# A nanobody against a DJ-1/PfpI family protein

## The starting design and its target

The starting design was a nanobody (VHH) of 121 residues for which the modelling found no reliable position on the target, a DJ-1/PfpI family protein from Paenibacillus odorifer. The target sequence may represent just one domain.

Target: MRKEVLMFLSNGYADWESGYISAELNKPESEYKVSTVALTSDNVKSMGGFTVVPDYTIDSLPAQYEMLILIGGTGWKDNSAITPVIEKCLQESVPIAAICDATTFFG

Starting nanobody: QVQLVESGGGLVQAGGSLRLSCTASGYPIINLLVAWYRQAPGKERELVAAILPNGFIAYADSVKGRFTISRDNTKNTVSLQMDSLKPEDTAVYYCNAHVFDLRPPRVGHFWGQGTQVTVSS

Here is the predicted structure of the unmutated complex.
Amino acid sequence: MRKEVLMFLSNGYADWESGYISAELNKPESEYKVSTVALTSDNVKSMGGFTVVPDYTIDSLPAQYEMLILIGGTGWKDNSAITPVIEKCLQESVPIAAICDATTFFG
Amino acid sequence: QVQLVESGGGLVQAGGSLRLSCTASGYPIINLLVAWYRQAPGKERELVAAILPNGFIAYADSVKGRFTISRDNTKNTVSLQMDSLKPEDTAVYYCNAHVFDLRPPRVGHFWGQGTQVTVSS
């Protein structure tokens, strides 16, 4: 079975960060699969205008996952409710990728 | 390649203070998740504190109110101010950085060499 990686998305998330990372990790030859997480079950709107239905909320996470990816964007200051998830990951040594603005993609 | 150099460990009496520093080279510290972990003899490594690129800070319950993590971007350094030290804080303290590589996407984990903190009663 492929190892599950959680990608946290909030309104205003950066498409270029989430899009590149999920495309690479979801390739057929990858050992990973990416699932999305949001604060609530409400749809999440990207900076680029895409609407995403989250796979999980912070209250419905799977028991085990390999990594938490925090996608940046304009709405990040409003995401304090993810704090317990971040703390649990750090405590349990689950790797966290905290992605700043990926302006290097546009070079 | 991120390299981390810790400093500031030592011997201190209970109730005293120490300031640990972790200086990064090869990458701007503002773009790193930097965490302090500690490991006492015979115990598992445990989280102490972390600071994320967006400024989010987390502390272990056992150190809240006594330890303060901070970042100085001009010196490319993350510091851990440790006040009101207790014998239970005795451990090797490790600086850890998470770097997310984009080509291909992966998390790089970089560790410092560790610095001993000993709190005598």

All structures, and all verdicts on whether a mutation helped, hurt or left binding unchanged, came from computation rather than measurement. Each trial mutated the template, meaning the best design up to that point, and was compared with it. Residues are numbered sequentially along each chain, not by an antibody scheme.

## The CDR2 and CDR3 loops

Trial 1 combined Pro53→Tyr/Val107→Leu, in CDR2 and CDR3 respectively, and ranked lower than the starting design. Both mutations added bulk, but neither design could be placed with confidence, so there were no dependable contacts to explain the drop or assign it to one mutation. Both were discarded.

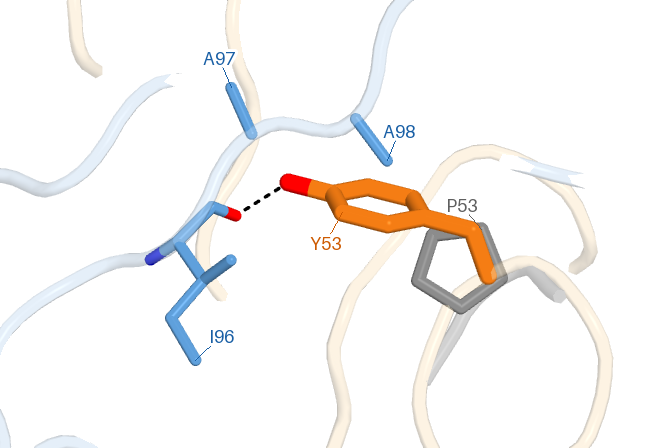
Pro53→Tyr near target Ile96, Ala97 and Ala98, with the old binder laid onto the new pose; in the close-ups the old side chain is gray, the new one orange and target residues blue. Throughout, dashed lines are the polar contacts of just the one model drawn; the discussion ignores those that don't recur across predictions.

In trial 2, Pro105→Leu in CDR3 left predicted binding about the same. The leucine lay against Leu25 on a target helix, a natural pairing of nonpolar side chains. Gaining a definable contact was not enough to improve the ranking, and the starting design remained the template.

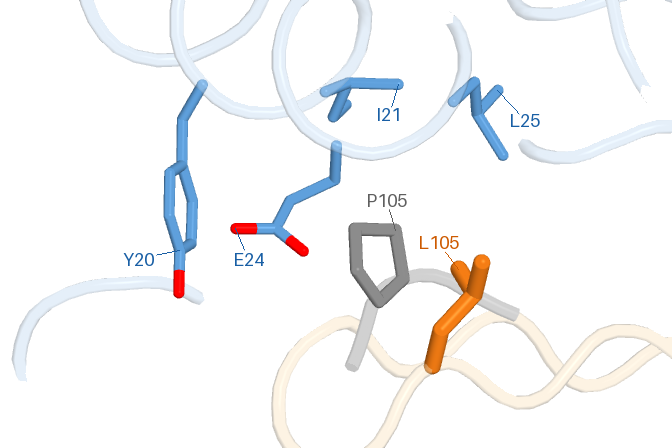
Pro105→Leu with target Tyr20, Ile21, Glu24 and Leu25.

Trial 3 introduced Leu102→Met, also in CDR3, and the modelled interaction got stronger. Where the template's placement had been uncertain, Met102 now rested against the target's helical residues Tyr20 and Ile21 and formed a backbone hydrogen bond to Tyr20. Methionine is hydrophobic like leucine but unbranched and more flexible, which may have let it fit this surface while the backbone settled into hydrogen-bonding range. This design became the template.

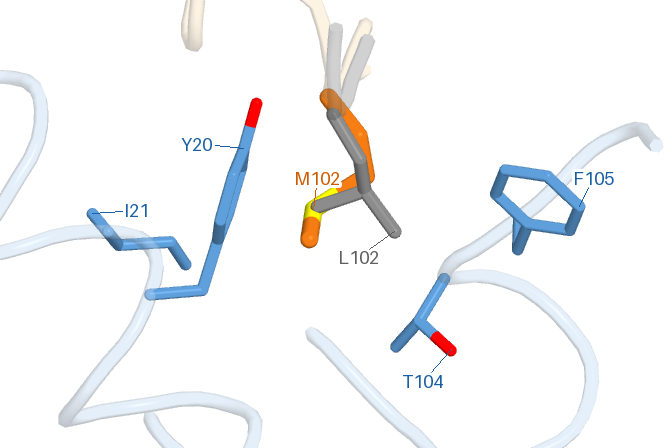
Leu102→Met with target Tyr20, Ile21, Thr104 and Phe105.

## CDR1 and position 58 of CDR2

With Ala58→Val in CDR2, trial 4 was predicted to bind more tightly. The alanine had reached only the target's Glu87, whereas valine also met Thr83 and Ile86 on the same helix. Elsewhere, the binder's Phe56 gained contact with target Ser80. Valine's two extra methyl groups plausibly filled space between neighbouring helical turns, covering nonpolar surface that alanine was too short to reach. Val58 was carried forward alongside Met102.

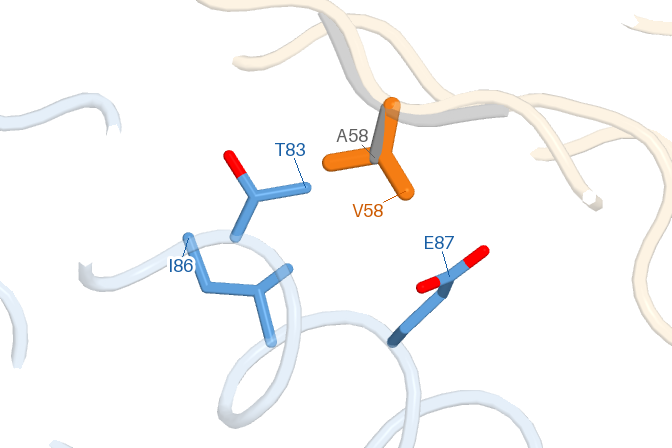
Ala58→Val with target Thr83, Ile86 and Glu87.

Trial 5, Leu33→Phe in CDR1, ranked far lower. The leucine had nestled against target Leu90, on the helix, and Ile96 and Ala98, on a strand. With phenylalanine the complex no longer had a dependable arrangement. The ring preserved hydrophobic character, so its size and rigid, flat shape were the likelier problem.

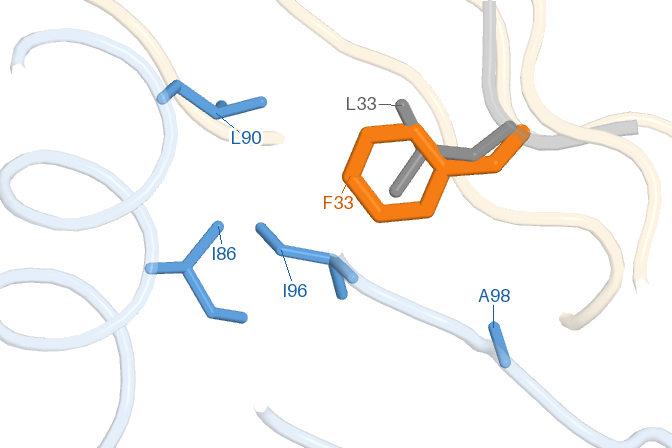
Leu33→Phe with target Ile86, Leu90, Ile96 and Ala98.

Leu33→Gln, in trial 6, was expected to give a much weaker binder. The leucine's contacts with target Leu90, Ile96 and Ala98 again gave way to an uncertain placement. Glutamine is close to leucine in size, but its amide needs hydrogen-bond partners that these nonpolar side chains cannot supply. The site therefore appeared sensitive to polarity as well as shape, and Leu33 stayed.

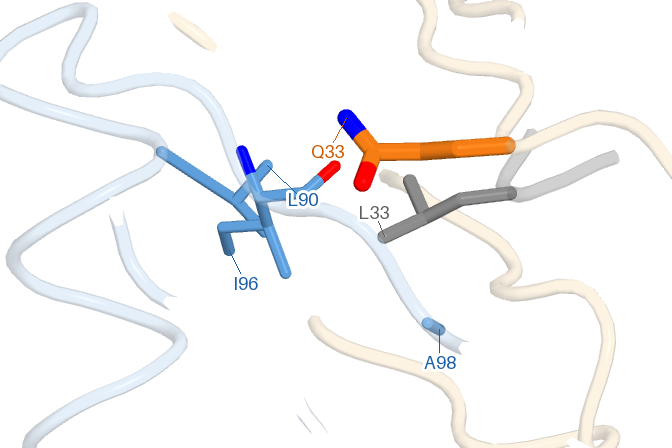
Leu33→Gln with target Leu90, Ile96 and Ala98.

Trial 7 made Ile30→Thr in CDR1, and the ranking was essentially unchanged. Neither residue kept a consistent contact with the target, which probably explains why a smaller, more polar side chain mattered so little. The template kept Ile30.

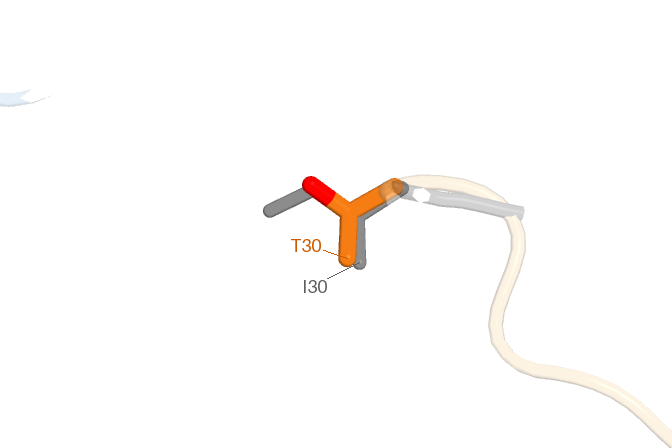
Ile30→Thr, with no target residue close enough to be drawn.

After Val58→Gln in trial 8, the modelled interaction got much weaker. Valine had fitted against target Thr83, Ile86 and Glu87, while the glutamine variant could not be positioned reliably. Although threonine and glutamate can form hydrogen bonds, the result suggested that this spot rewarded compact nonpolar contact more than a longer polar side chain.

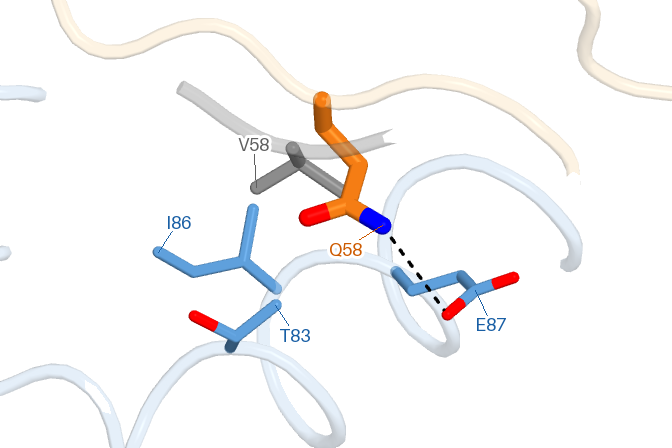
Val58→Gln with target Thr83, Ile86 and Glu87.

Trial 9 tested Leu33→Tyr and was predicted to bind far more weakly. The leucine's fit against target Leu90, Ile96 and Ala98 was lost, with no trustworthy pose in its place. Tyrosine brought both a ring and a polar group, so the result agreed with those for phenylalanine and glutamine. All three pointed to a snug aliphatic site.

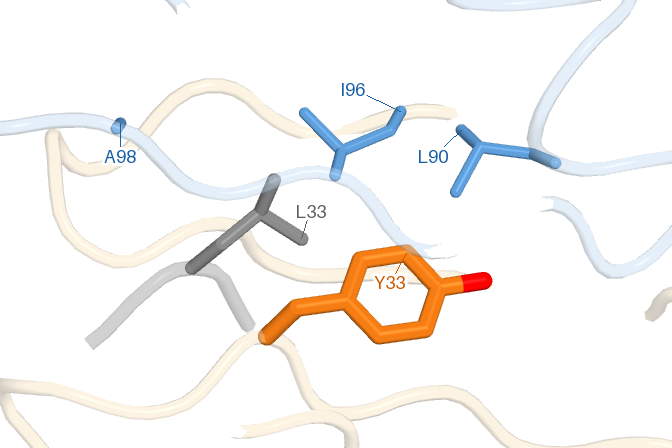
Leu33→Tyr with target Leu90, Ile96 and Ala98.

The Val58→Phe variant of trial 10 ranked lower than the template. Phenylalanine still touched target Thr83 and Glu87 but missed Ile86, and the binder's Phe56 lost Ser80. The Ile86 and Ser80 contacts had both arrived with valine. The ring may have been too large to sit as closely against the helix, displacing the nearby part of CDR2, and it was not kept.

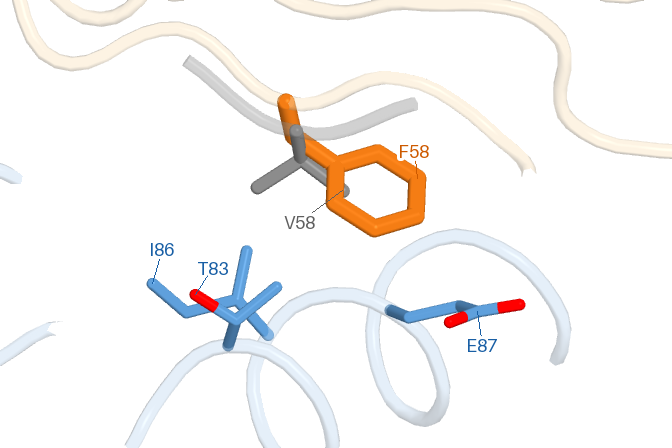
Val58→Phe with target Thr83, Ile86 and Glu87.

## CDR2 and CDR3 along the target's strands and helices

Trial 11 shortened a CDR2 side chain with Leu52→Val, giving what was expected to be a weaker binder. Leucine had sat firmly against target Ala98, whereas valine only grazed that residue and Leu70, both on strands. Valine is also nonpolar, so lost reach was the most likely cause. Leu52 was retained.

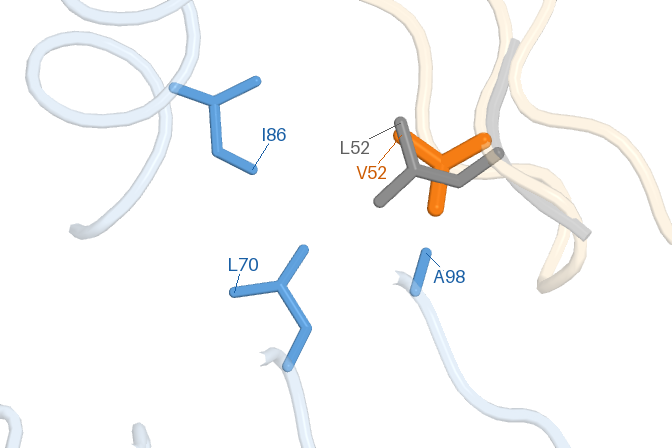
Leu52→Val with target Leu70, Ile86 and Ala98.

In trial 12, Leu52→Gly/Arg103→Lys, in CDR2 and CDR3, also ranked lower. Glycine gave up the leucine's contact with target Ala98 and made no lasting one of its own. The binder's Phe56 left Ser80 for target Leu70 and Ala98, as though moving into the vacated space. Lys103, like the arginine before it, merely brushed target Tyr20. The valine result made the loss of Leu52 the likelier cause, although the lysine was never tested alone. Neither mutation was kept.

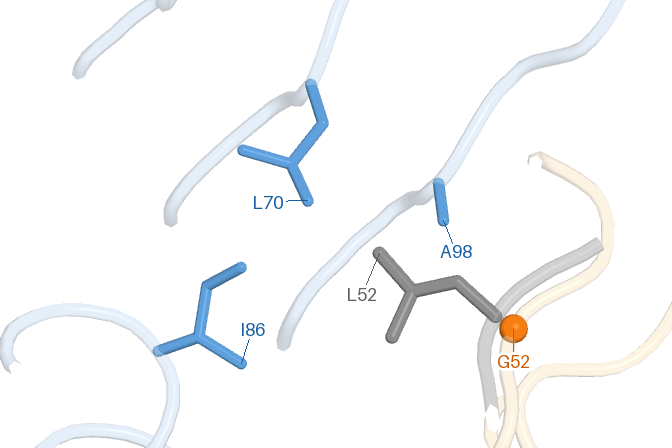
Leu52→Gly with target Leu70, Ile86 and Ala98.

For Val58→Trp, trial 13, the modelled interaction was much weaker. Valine's contacts with target Thr83, Ile86 and Glu87 were replaced by an unresolved placement. Tryptophan fared worse than phenylalanine had, consistent with limited room beside the helix. Among the residues tried here, alanine seemed too small, the aromatics too large and glutamine too long or polar, leaving valine in the template.

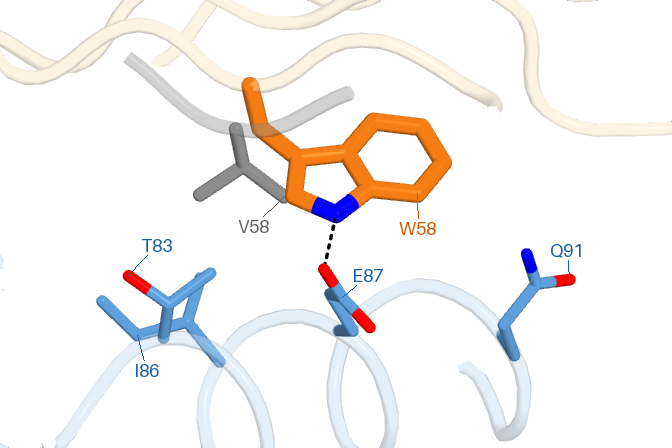
Val58→Trp with target Thr83, Ile86, Glu87 and Gln91.

Trial 14 made His98→Gln in CDR3 and was predicted to bind more tightly. Both histidine and glutamine formed a hydrogen bond to the backbone of Ile96 on the target strand, so the contacts alone did not explain the gain. The more flexible glutamine may have made that bond with better geometry. Gln98 joined Met102 and Val58 in the template.

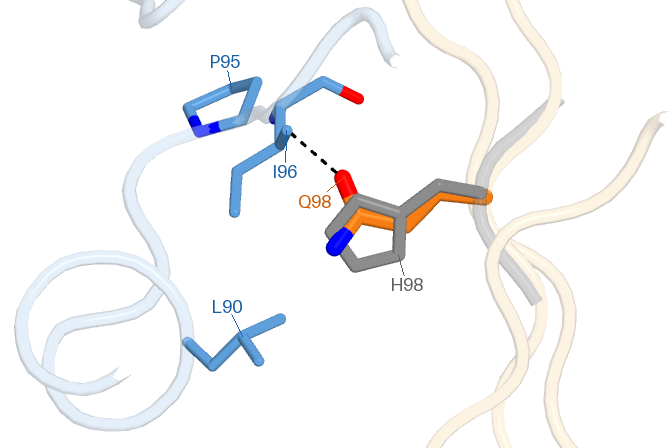
His98→Gln with target Leu90, Pro95 and Ile96.

Pro53→Leu in CDR2, trial 15, ranked far lower. Proline had touched target Ala98 on the strand and Cys100 in the loop beyond it, and leucine kept only Ala98. The binder's Asp61 also came close to target Glu87, an unfavourable meeting of negative charges. Proline restricts the backbone, so replacing it may have changed the loop's shape and the way the nanobody sat. The tyrosine in trial 1 was compatible with that reading but had not been tested alone. Pro53 stayed.

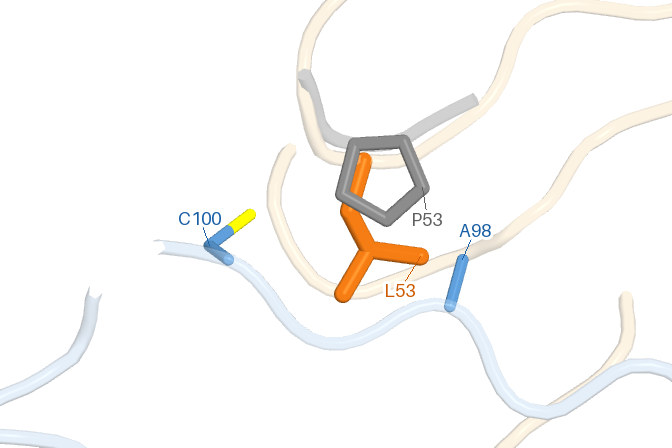
Pro53→Leu with target Ala98 and Cys100.

Trial 16 paired Pro104→Glu/Pro105→Leu in CDR3, and the modelled interaction got stronger. Position 104 had no persistent target contact with either residue, and Leu105 lay against target Glu24 and Leu25 just as the proline had. The contact changes came elsewhere: framework Leu47 gained target Gln91, framework Arg45 lost a backbone hydrogen bond to Gln91, and the binder's Leu33 lost target Leu90.

These shifts offered no clear explanation, though removing two consecutive prolines may have let CDR3 relax. Pro105→Leu alone had been neutral in trial 2, but on a different template, so neither mutation could be given the credit. Both were kept.

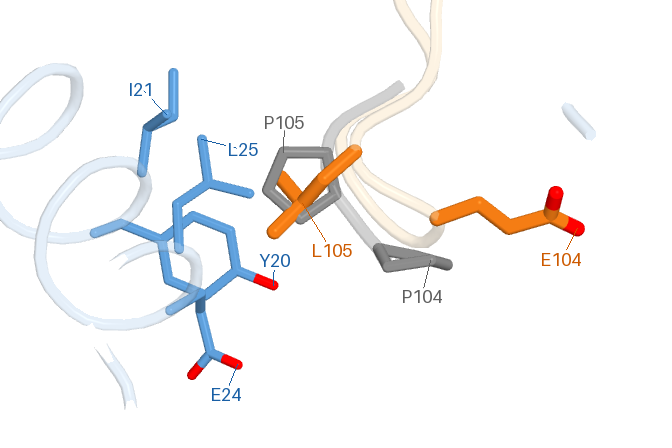
Pro104→Glu/Pro105→Leu with target Tyr20, Ile21, Glu24 and Leu25.

## The resulting complex

The best design overall was that of trial 16, carrying Ala58→Val/His98→Gln/Leu102→Met/Pro104→Glu/Pro105→Leu. It ranked far higher than the start, and its interface was predicted with confidence.

Final nanobody: QVQLVESGGGLVQAGGSLRLSCTASGYPIINLLVAWYRQAPGKERELVAAILPNGFIVYADSVKGRFTISRDNTKNTVSLQMDSLKPEDTAVYYCNAQVFDMRELRVGHFWGQGTQVTVSS

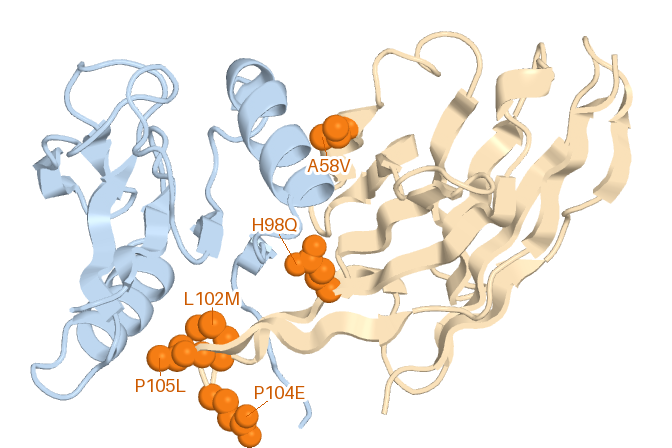
The whole final complex, with the target pale blue, the binder pale orange and side chains that differ from the start shown as orange spheres.

## What this target wants from a binder

The predictions favoured closely fitted, mostly nonpolar side chains across three target regions. Along the helix running from Asn79 to Gln91, they favoured a small, branched residue at binder position 58, with valine covering Thr83, Ile86 and Glu87. The binder's Phe56 lay against target Trp76, Asn79, Ser80, Ile82 and Ile86. The framework took part too, with Leu47 against target Glu87, Leu90 and Gln91, and Tyr37 touching Leu90 and hydrogen bonding to its backbone. Those three binder residues were never varied, so their preferences remained untested.

At the target strand from Ile96 to Ile99, the predictions favoured leucine at binder positions 33 and 52, proline at 53, and glutamine at 98 to hydrogen bond with the Ile96 backbone. The binder's Phe100 added contact with target Ile21, Ala97 and Ile99, and its Val107 with Pro95 and Ala97.

At the helix bearing Tyr20 and Ile21, they favoured the flexible, hydrophobic Met102, which made a backbone hydrogen bond to Tyr20 and also reached target Phe105. The binder's Leu105 covered target Glu24 and Leu25, but was favoured only in a trial that also brought Glu104.

The changes to avoid, by these predictions, were aromatic rings or glutamine at binder positions 33 and 58, a shorter side chain at 52, and leucine in place of Pro53. Bringing an acidic residue close to target Glu87 also looked best avoided, although that effect was never isolated.